# Mutating a helical minibinder against ketosteroid isomerase

The starting design is an 82-residue minibinder that lays three helices across a β-sheet of its target, a ketosteroid isomerase from Nocardiaceae.

Target: MKAIFGHDASVNEERTSDSTQFAFNPLAISLSHHAIRGVDMTMIDVVDRYFVAAEAADVDELRRIYAPDATIWHNDGAGDLTVDEHLHNLAMLFGAMPSATFEVKRRSEVEGGVFQTHTFHGVLPDGTPVAVDAALFVGVADNRVTRIEEYFDAGAVAAVFAAVE

Starting binder: SRLRREMERAFAEVSPGLSPEKRAALRSFLEELHEASDDEDLFDIVGPPAFIEAFFAYAKFLGLPGEDSPEVKARYARAARR

Computed backbone of the complex, before any changes:
């Protein structure tokens, strides 16, 4: 019974009186073509969509967001990963930590992509909370993620991997 | 901070041959790194080498040749120690 509205983005204030017959009415103008931005997304919108999908463990959506030849790199010595390799690893981690979240501290457009800093929060299978701080550059083109370069605390990441295998 | 100073020196070293657009892009990214480096939790955890690597990785993304030498990056990372 939650269908009426989660009540998120203020559709609630969309009073229908905006579509009056007054051609010069500013509300009528805003109502006539308050169109949804189809596939026209900013780079910030792409990255937000990516992390929403990641928090939902929605691997199919993540795959749609990646360009097919995207590469993913972490400062862990493993080199570049393909999308399939990266999504396999993410599915494993999210399966072990189903309530994971990303606390975004900074997210800024730069030429060719987005610079972000965040803290990943998870709960290990034994109930221990974990936090991993990271900085990353996300390359974006054509509404898709083309590159990830992520820098994180290797000790914290190693502890998470040890606990979820 | 020493990290800010060393990143500015790296910018001064790599930027003189850049087009105005590439120089502006590199400057904008450097300012994001400067602001991120003010977050003491992040700074203490990832450390100055990660910020230096991020600067040079982005410069390489912009197509700047020759400035991703491991020795150059190590020099700046060492100089940027707290």
């Amino acid at each position: 019974m939650k269908a009426i509205f989660g009540h998120d983005a203020s559709v609630n204030e969309e009073r229908t009186s905006d579509s009056t017959q007054f051609a010069f009415n500013p509300l009528a103008i805003s109502l006539s073509h308050h169109a949804i931005r189809g596939v026209d997304m900013t780079m910030i919108d792409v990255v937000d969509r990516y992390f929403v999908a990641a928090e939902a463990a929605d691997v199919d959506e993540l795959r749609r967001i990646y360009a097919p030849d995207a590469t993913i790199w972490h400062n862990d010595g493993a080199g570049d990963l393909t999308v399939d390799e990266h999504l396999h690893n993410l599915a494993m981690l999210f399966g072990a930590m189903p309530s994971a979240t990303f606390e975004v501290k900074r997210r800024s457009e730069v030429e060719g992509g987005v610079f972000q800093t965040h803290t990943f929060h998870g709960v290990l299978p034994d109930g221990t909370p974990v936090a991993v701080d990271a900085a990353l550059f996300v390359g974006v083109a054509d509404n898709r993620v083309t590159r990830i370069e992520e820098y994180f605390d290797a000790g914290a990441v190693a502890a998470v991997f040890a606990a979820v295998e | 901070s020493r990290l800010r100073r060393e990143m500015e020196r790296a910018f001064a070293e790599v930027s003189p041959g850049l087009s105005p657009e590439k120089r502006a892009a590199l400057r904008s990214f450097l300012e994001e790194l400067h602001e991120a480096s003010d977050d003491e939790d992040l700074f203490d955890i990832v450390g100055p080498p990660a910020f230096i690597e991020a600067f040079f990785a982005y410069a390489k993304f912009l197509g700047l040749p020759g400035e991703d030498s491991p020795e150059v990056k190590a020099r700046y990372a060492r100089a940027a120690r707290r």

On binder helix 2, Phe29, Leu33 and Ala36 cover target Phe115, while Glu32, Glu35 and Asp39 pair with target Arg106 or Lys105. Helix 3 lies along target Asp133 and Phe152, and helix 4 meets target Tyr151 and Phe137. All structures and outcomes here come from computational prediction, not experiment. The starting design is the first lead, and each mutant is made from and compared with the current lead.

## Ala10 to Leu, Glu35 to Asp

Predicted affinity is far lower, and the mutant has no reliable pose. Binder Glu35 forms a salt bridge with target Arg106, which the shorter Asp may struggle to reach. Ala10 has no steady target contact, but Leu could disturb the binder's own packing.

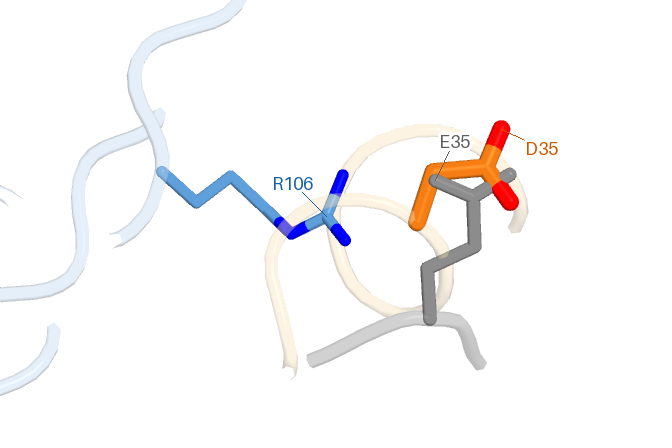
Glu35 to Asp by target Arg106, overlaid on the lead's pose, with the old side chain gray, the new orange and the target blue. Only one of the repeated predictions is pictured each time, with dashes for its possible hydrogen bonds; the text follows the consensus of the predictions, so the two can differ.

## Phe29 to Ser, Asp39 to Gln

This pair is computed to be strongly unfavorable, leaving the pose uncertain. Ser removes the ring that covers target Val110 and Phe115, and neutral Gln cannot keep the salt bridge to target Lys105. Either loss could matter.

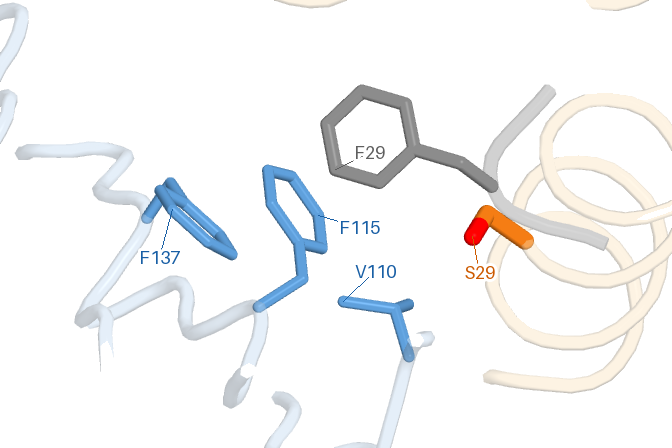
Phe29 to Ser, overlaid by target Val110, Phe115 and Phe137.

## Ala36 to Gln, Ile45 to Arg

Predicted affinity drops sharply, and no clear placement emerges. Ala36 sits against target Phe115, where Gln may be too large. Ile45 rests on target Asp133 and Asp153, so Arg looks complementary in charge, but that does not rescue the pair.

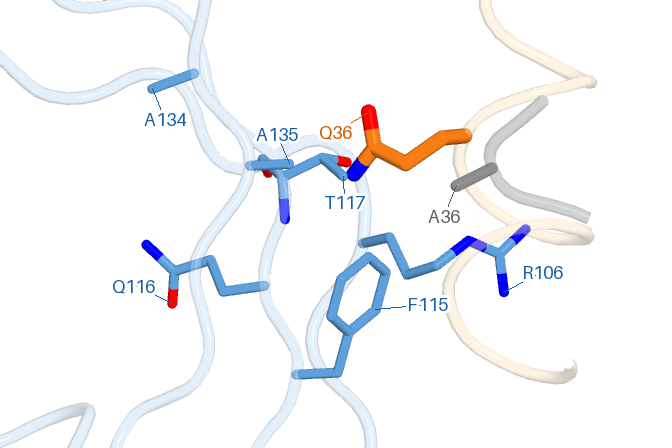
Ala36 to Gln, overlaid by target Arg106, Phe115 and Thr117.

## Met7 to Leu, Glu35 to Asp

The combination is computed to be strongly favorable and becomes the current lead. Neither Met7 nor Leu7 steadily contacts the target. Asp35 gives up the salt bridge and only grazes target Arg106, while binder Phe61 gains contact with target Gly139.

These contacts hardly explain so large a gain; Leu7 may act through the binder's fold. Since Asp35 appears in both, the first mutant's decline may reflect Leu10, or the absence of Leu7.

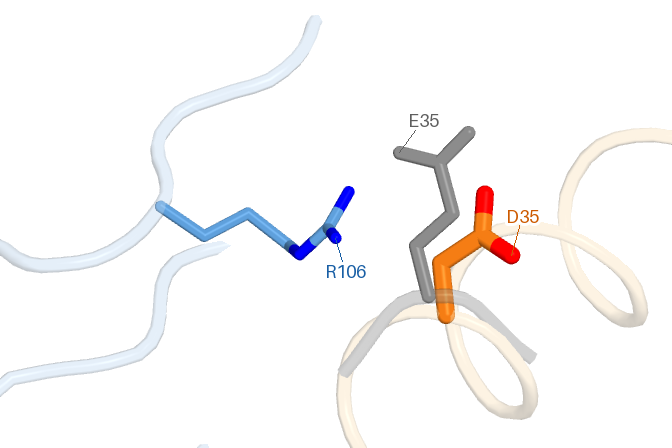
Glu35 to Asp beside target Arg106.

## Ala25 to Phe, Glu32 to Phe, Tyr58 to His

Predicted affinity is much lower, with no dependable pose. Phe32 cannot supply Glu's salt bridge to target Arg106 or hydrogen bond to Ser108. Phe25 may crowd target Glu111, and His58 may not match Tyr's reach to that residue's backbone.

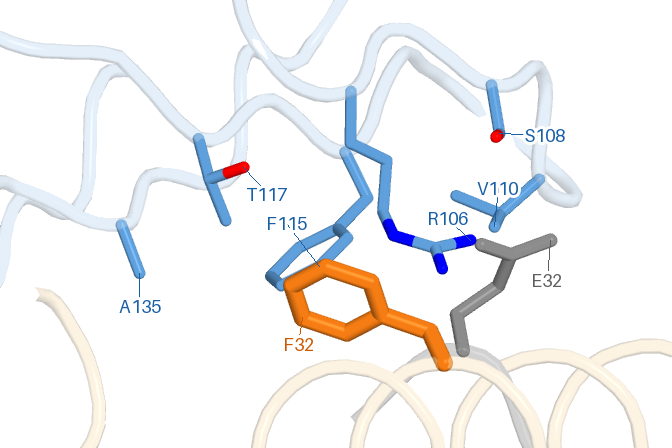
Glu32 to Phe, overlaid by target Arg106, Ser108 and Phe115.

## Glu32 to Lys, Glu53 to Met

These mutations are computed to be very unfavorable, and the docking is unresolved. Lys32 puts a positive charge where Glu pairs with target Arg106, so repulsion is plausible. The effect of Met53, replacing a Glu that leans on target Tyr151, cannot be separated.

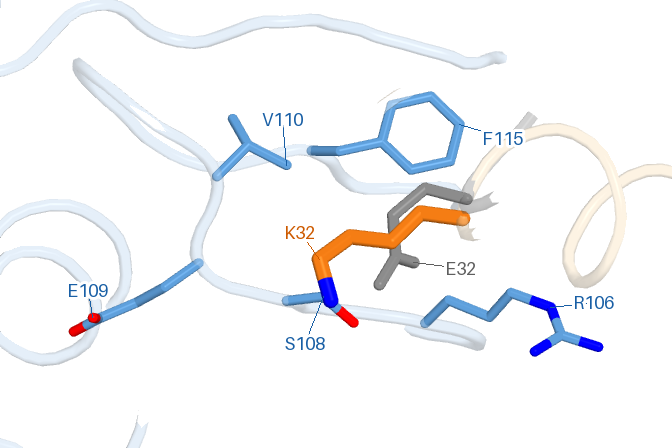
Glu32 to Lys near target Arg106, Ser108 and Phe115.

## Phe29 to Met, Ala54 to Glu, Phe61 to Ser

Predicted affinity falls steeply, and the binder finds no convincing position. It loses the rings lying on target Val110 and Phe115 (Phe29) and on Gly112, Phe137 and Gly139 (Phe61). Glu54 also brings charge to a nonpolar contact with target Tyr151.

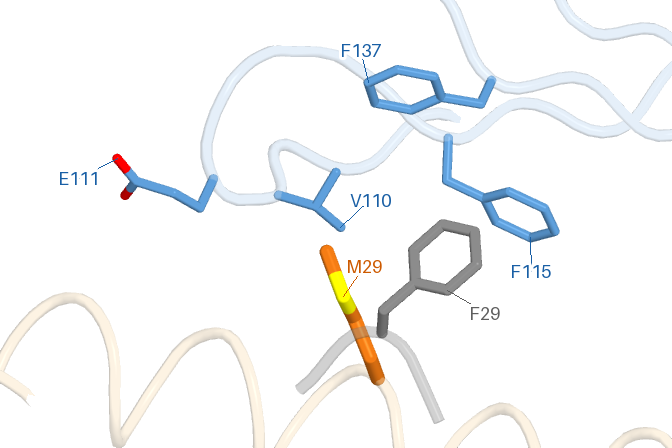
Phe29 to Met, overlaid by target Val110, Phe115 and Phe137.

## Ala54 to Gly, Phe61 to Gly

The double glycine mutant is computed to be highly unfavorable and lacks a settled pose. It strips away side chains that touch target Tyr151 and Phe137. Glycine's flexibility may also weaken binder helix 4.

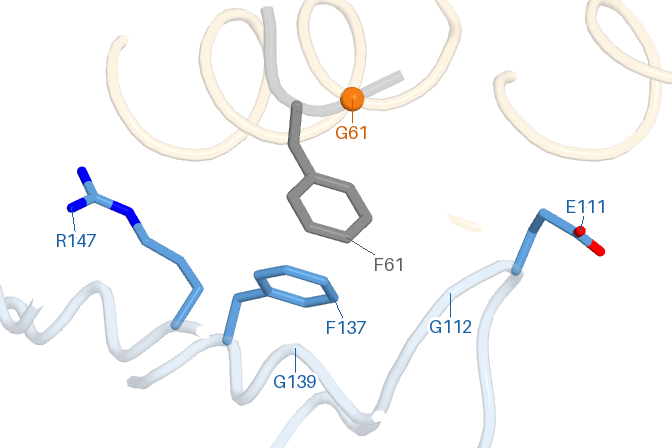
Phe61 to Gly, overlaid by target Gly112, Phe137 and Gly139.

## Asp39 to Tyr, Asp41 to Tyr, Tyr58 to Met

Predicted affinity is far lower, with no trustworthy pose. Tyr39 forfeits the salt bridge to target Lys105, and Tyr41 adds bulk where Asp only brushes target Asp133. Met58 lacks both the ring that covers target Val110 and Phe137 and a hydroxyl for the Glu111 backbone.

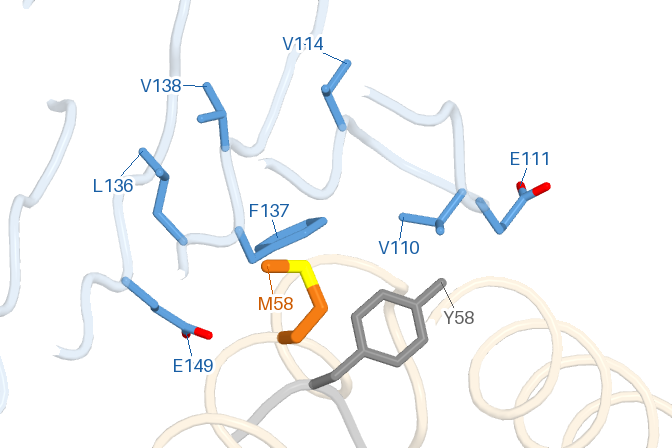
Tyr58 to Met, overlaid by target Val110, Glu111 and Phe137.

## Leu42 to Phe, Val46 to Arg

This helix 3 pair is computed to be strongly unfavorable, leaving the placement in doubt. Leu42 fits against target Thr117, Asp133 and Ala134, and Val46 against Phe152. Both replacements are bulkier and may lift the helix away.

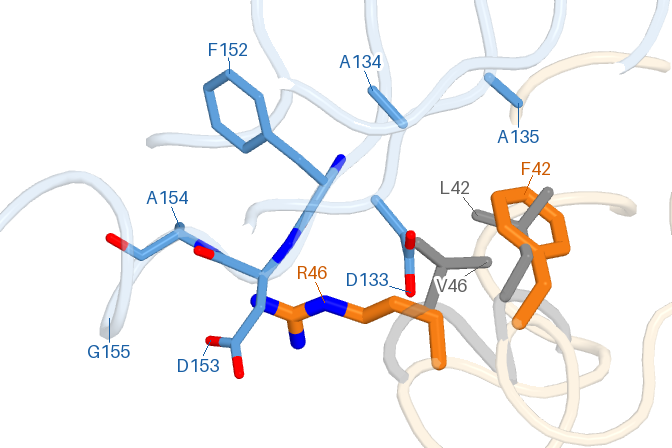
Leu42 to Phe and Val46 to Arg, overlaid by target Asp133, Ala134 and Phe152.

## Leu33 to Arg, Glu53 to Pro

A large fall in predicted affinity follows, without a well-defined complex. Arg33 puts charge where Leu covers target Phe115. Pro53 cannot donate a backbone hydrogen bond and may distort helix 4 beside target Tyr151.

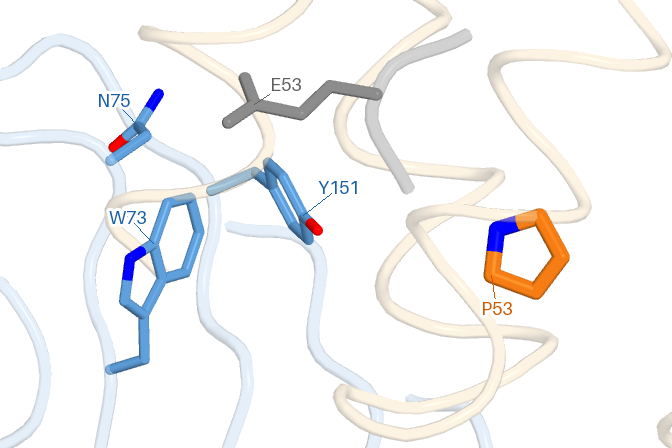
Glu53 to Pro, overlaid by target Trp73, Asn75 and Tyr151.

## Ala36 to Ser, Leu42 to Phe

Predicted affinity is much lower, although the mutant keeps a defined pose. Ser36 still touches target Phe115. Phe42 retains target Asp133 and Ala134 but trades Thr117 for Ala135, and binder Ile45 loses Asp133. The larger ring may shift helix 3, though Ser's polarity could also contribute.

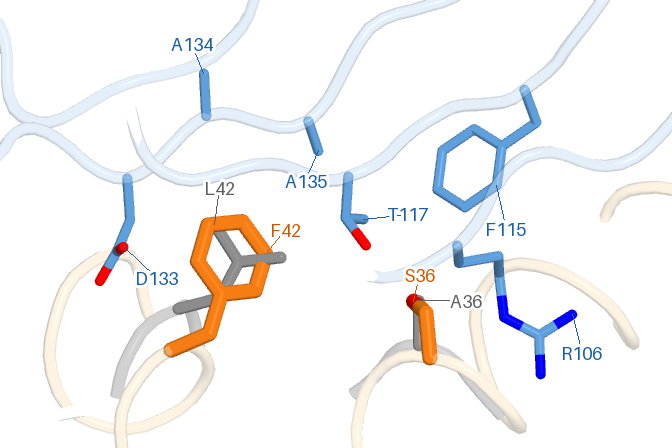
Leu42 to Phe and Ala36 to Ser by target Phe115, Thr117 and Ala135, with the old binder overlaid on the new pose.

## Glu32 to Asp, Asp41 to Thr, Phe61 to Tyr

Modest as they look, these mutations are computed to be very unfavorable, and the pose becomes unreliable. Asp32 keeps the charge but may fall short of target Arg106 and Ser108. Tyr61 adds a hydroxyl near target Gly112 and Gly139, while Thr41 alters a marginal contact with target Asp133.

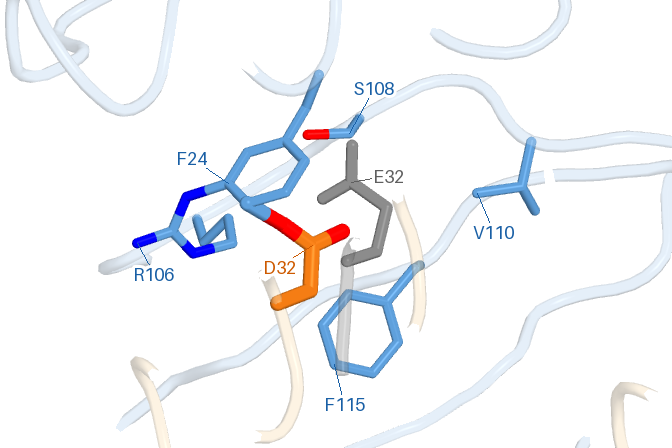
Glu32 to Asp near target Arg106, Ser108 and Phe115.

## Leu33 to Val, Ala36 to Tyr

Predicted affinity plunges, and no firm pose remains. Both original residues rest on target Phe115. Val is shorter than Leu and less suited to a helix, while Tyr probably needs more room than Ala leaves.

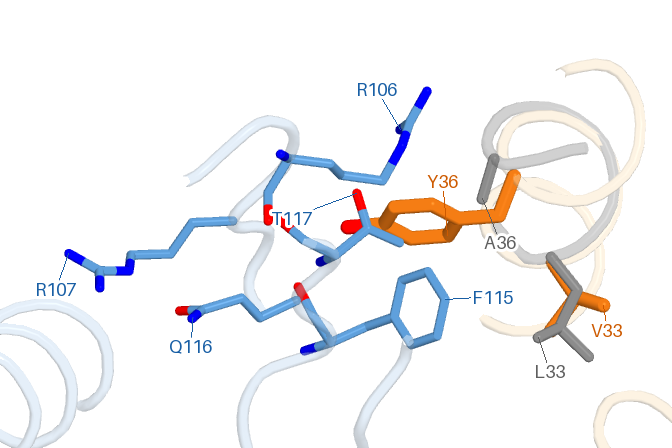
Ala36 to Tyr and Leu33 to Val, overlaid by target Arg106, Phe115 and Thr117.

## Glu53 to Lys, Ala54 to Ile, Phe61 to Lys

This mutant is computed to be unfavorable. Ile54 keeps contact with target Tyr151, but Lys53 only skims it. Lys61 stays on target Phe137 and gains a salt bridge to Glu149, yet leaves Gly112 and Gly139. Binder Ala25, Glu32 and Tyr58 lose packing on target Glu111, Phe115 and Phe137, respectively. The new ion pair apparently does not repay the looser fit.

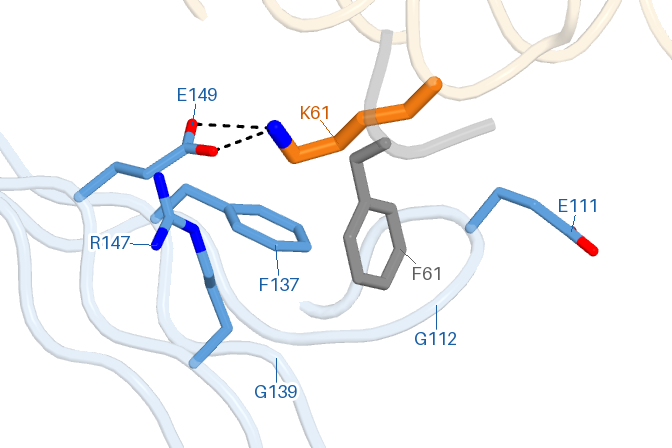
Phe61 to Lys among target Gly112, Phe137, Gly139 and Glu149.

## Ala12 to Glu, Ser28 to Arg, His34 to Val

Predicted affinity is far higher, making this the current lead. Ser28 has no steady target contact, whereas Arg28 hydrogen-bonds to the backbone of target Glu109 and lies against Val110. Positions 12 and 34 make no lasting target contact before or after.

Binder Phe29 gains target Phe137, Ala36 reaches target Arg106, and the Asp35 backbone hydrogen-bonds to that arginine. Meanwhile, binder Asp39, Leu42 and Ile45 lose target Lys105, Thr117 and Asp133, respectively. Arg28 is a plausible contributor, but it is never tested alone.

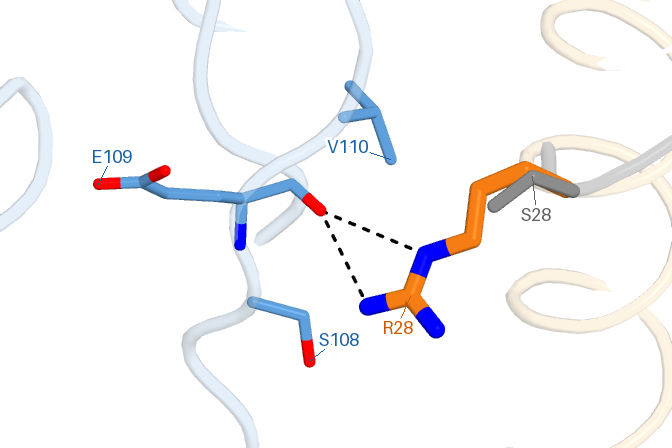
Ser28 to Arg beside target Ser108, Glu109 and Val110.

## The resulting design

The best design carries Met7 to Leu, Ala12 to Glu, Ser28 to Arg, His34 to Val and Glu35 to Asp. Its predicted affinity is far higher than the starting design's, and its interface is confidently modelled.

Final binder: SRLRRELERAFEEVSPGLSPEKRAALRRFLEELVDASDDEDLFDIVGPPAFIEAFFAYAKFLGLPGEDSPEVKARYARAARR

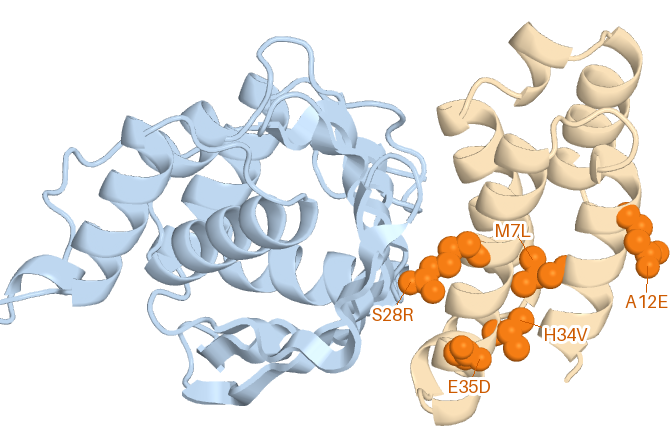
The final complex, with the target pale blue, the binder pale orange and the mutated side chains as orange spheres.

## What this target wants

The predictions favor close nonpolar packing on the sheet. Binder Phe29, Leu33 and a small Ala36 cover target Phe115. Tyr58 and Phe61 bring rings to target Phe137, Phe51 and Ala54 meet target Tyr151, and aliphatic Leu42 and Val46 sit on target Ala134 and Phe152.

Around this core, they favor polar groups with enough reach: binder Arg28 to the target Glu109 backbone, Tyr58 to the Glu111 backbone, and Glu32 to Ser108. Acidic side chains suit target Arg106, which ends up paired with binder Asp39 and Glu40.

The predictions argue against removing the interface rings, enlarging positions 36 and 42, reversing the charge at 32, or putting Gly or Pro in helix 4. Because every mutant combines mutations, these single-position preferences remain inferences.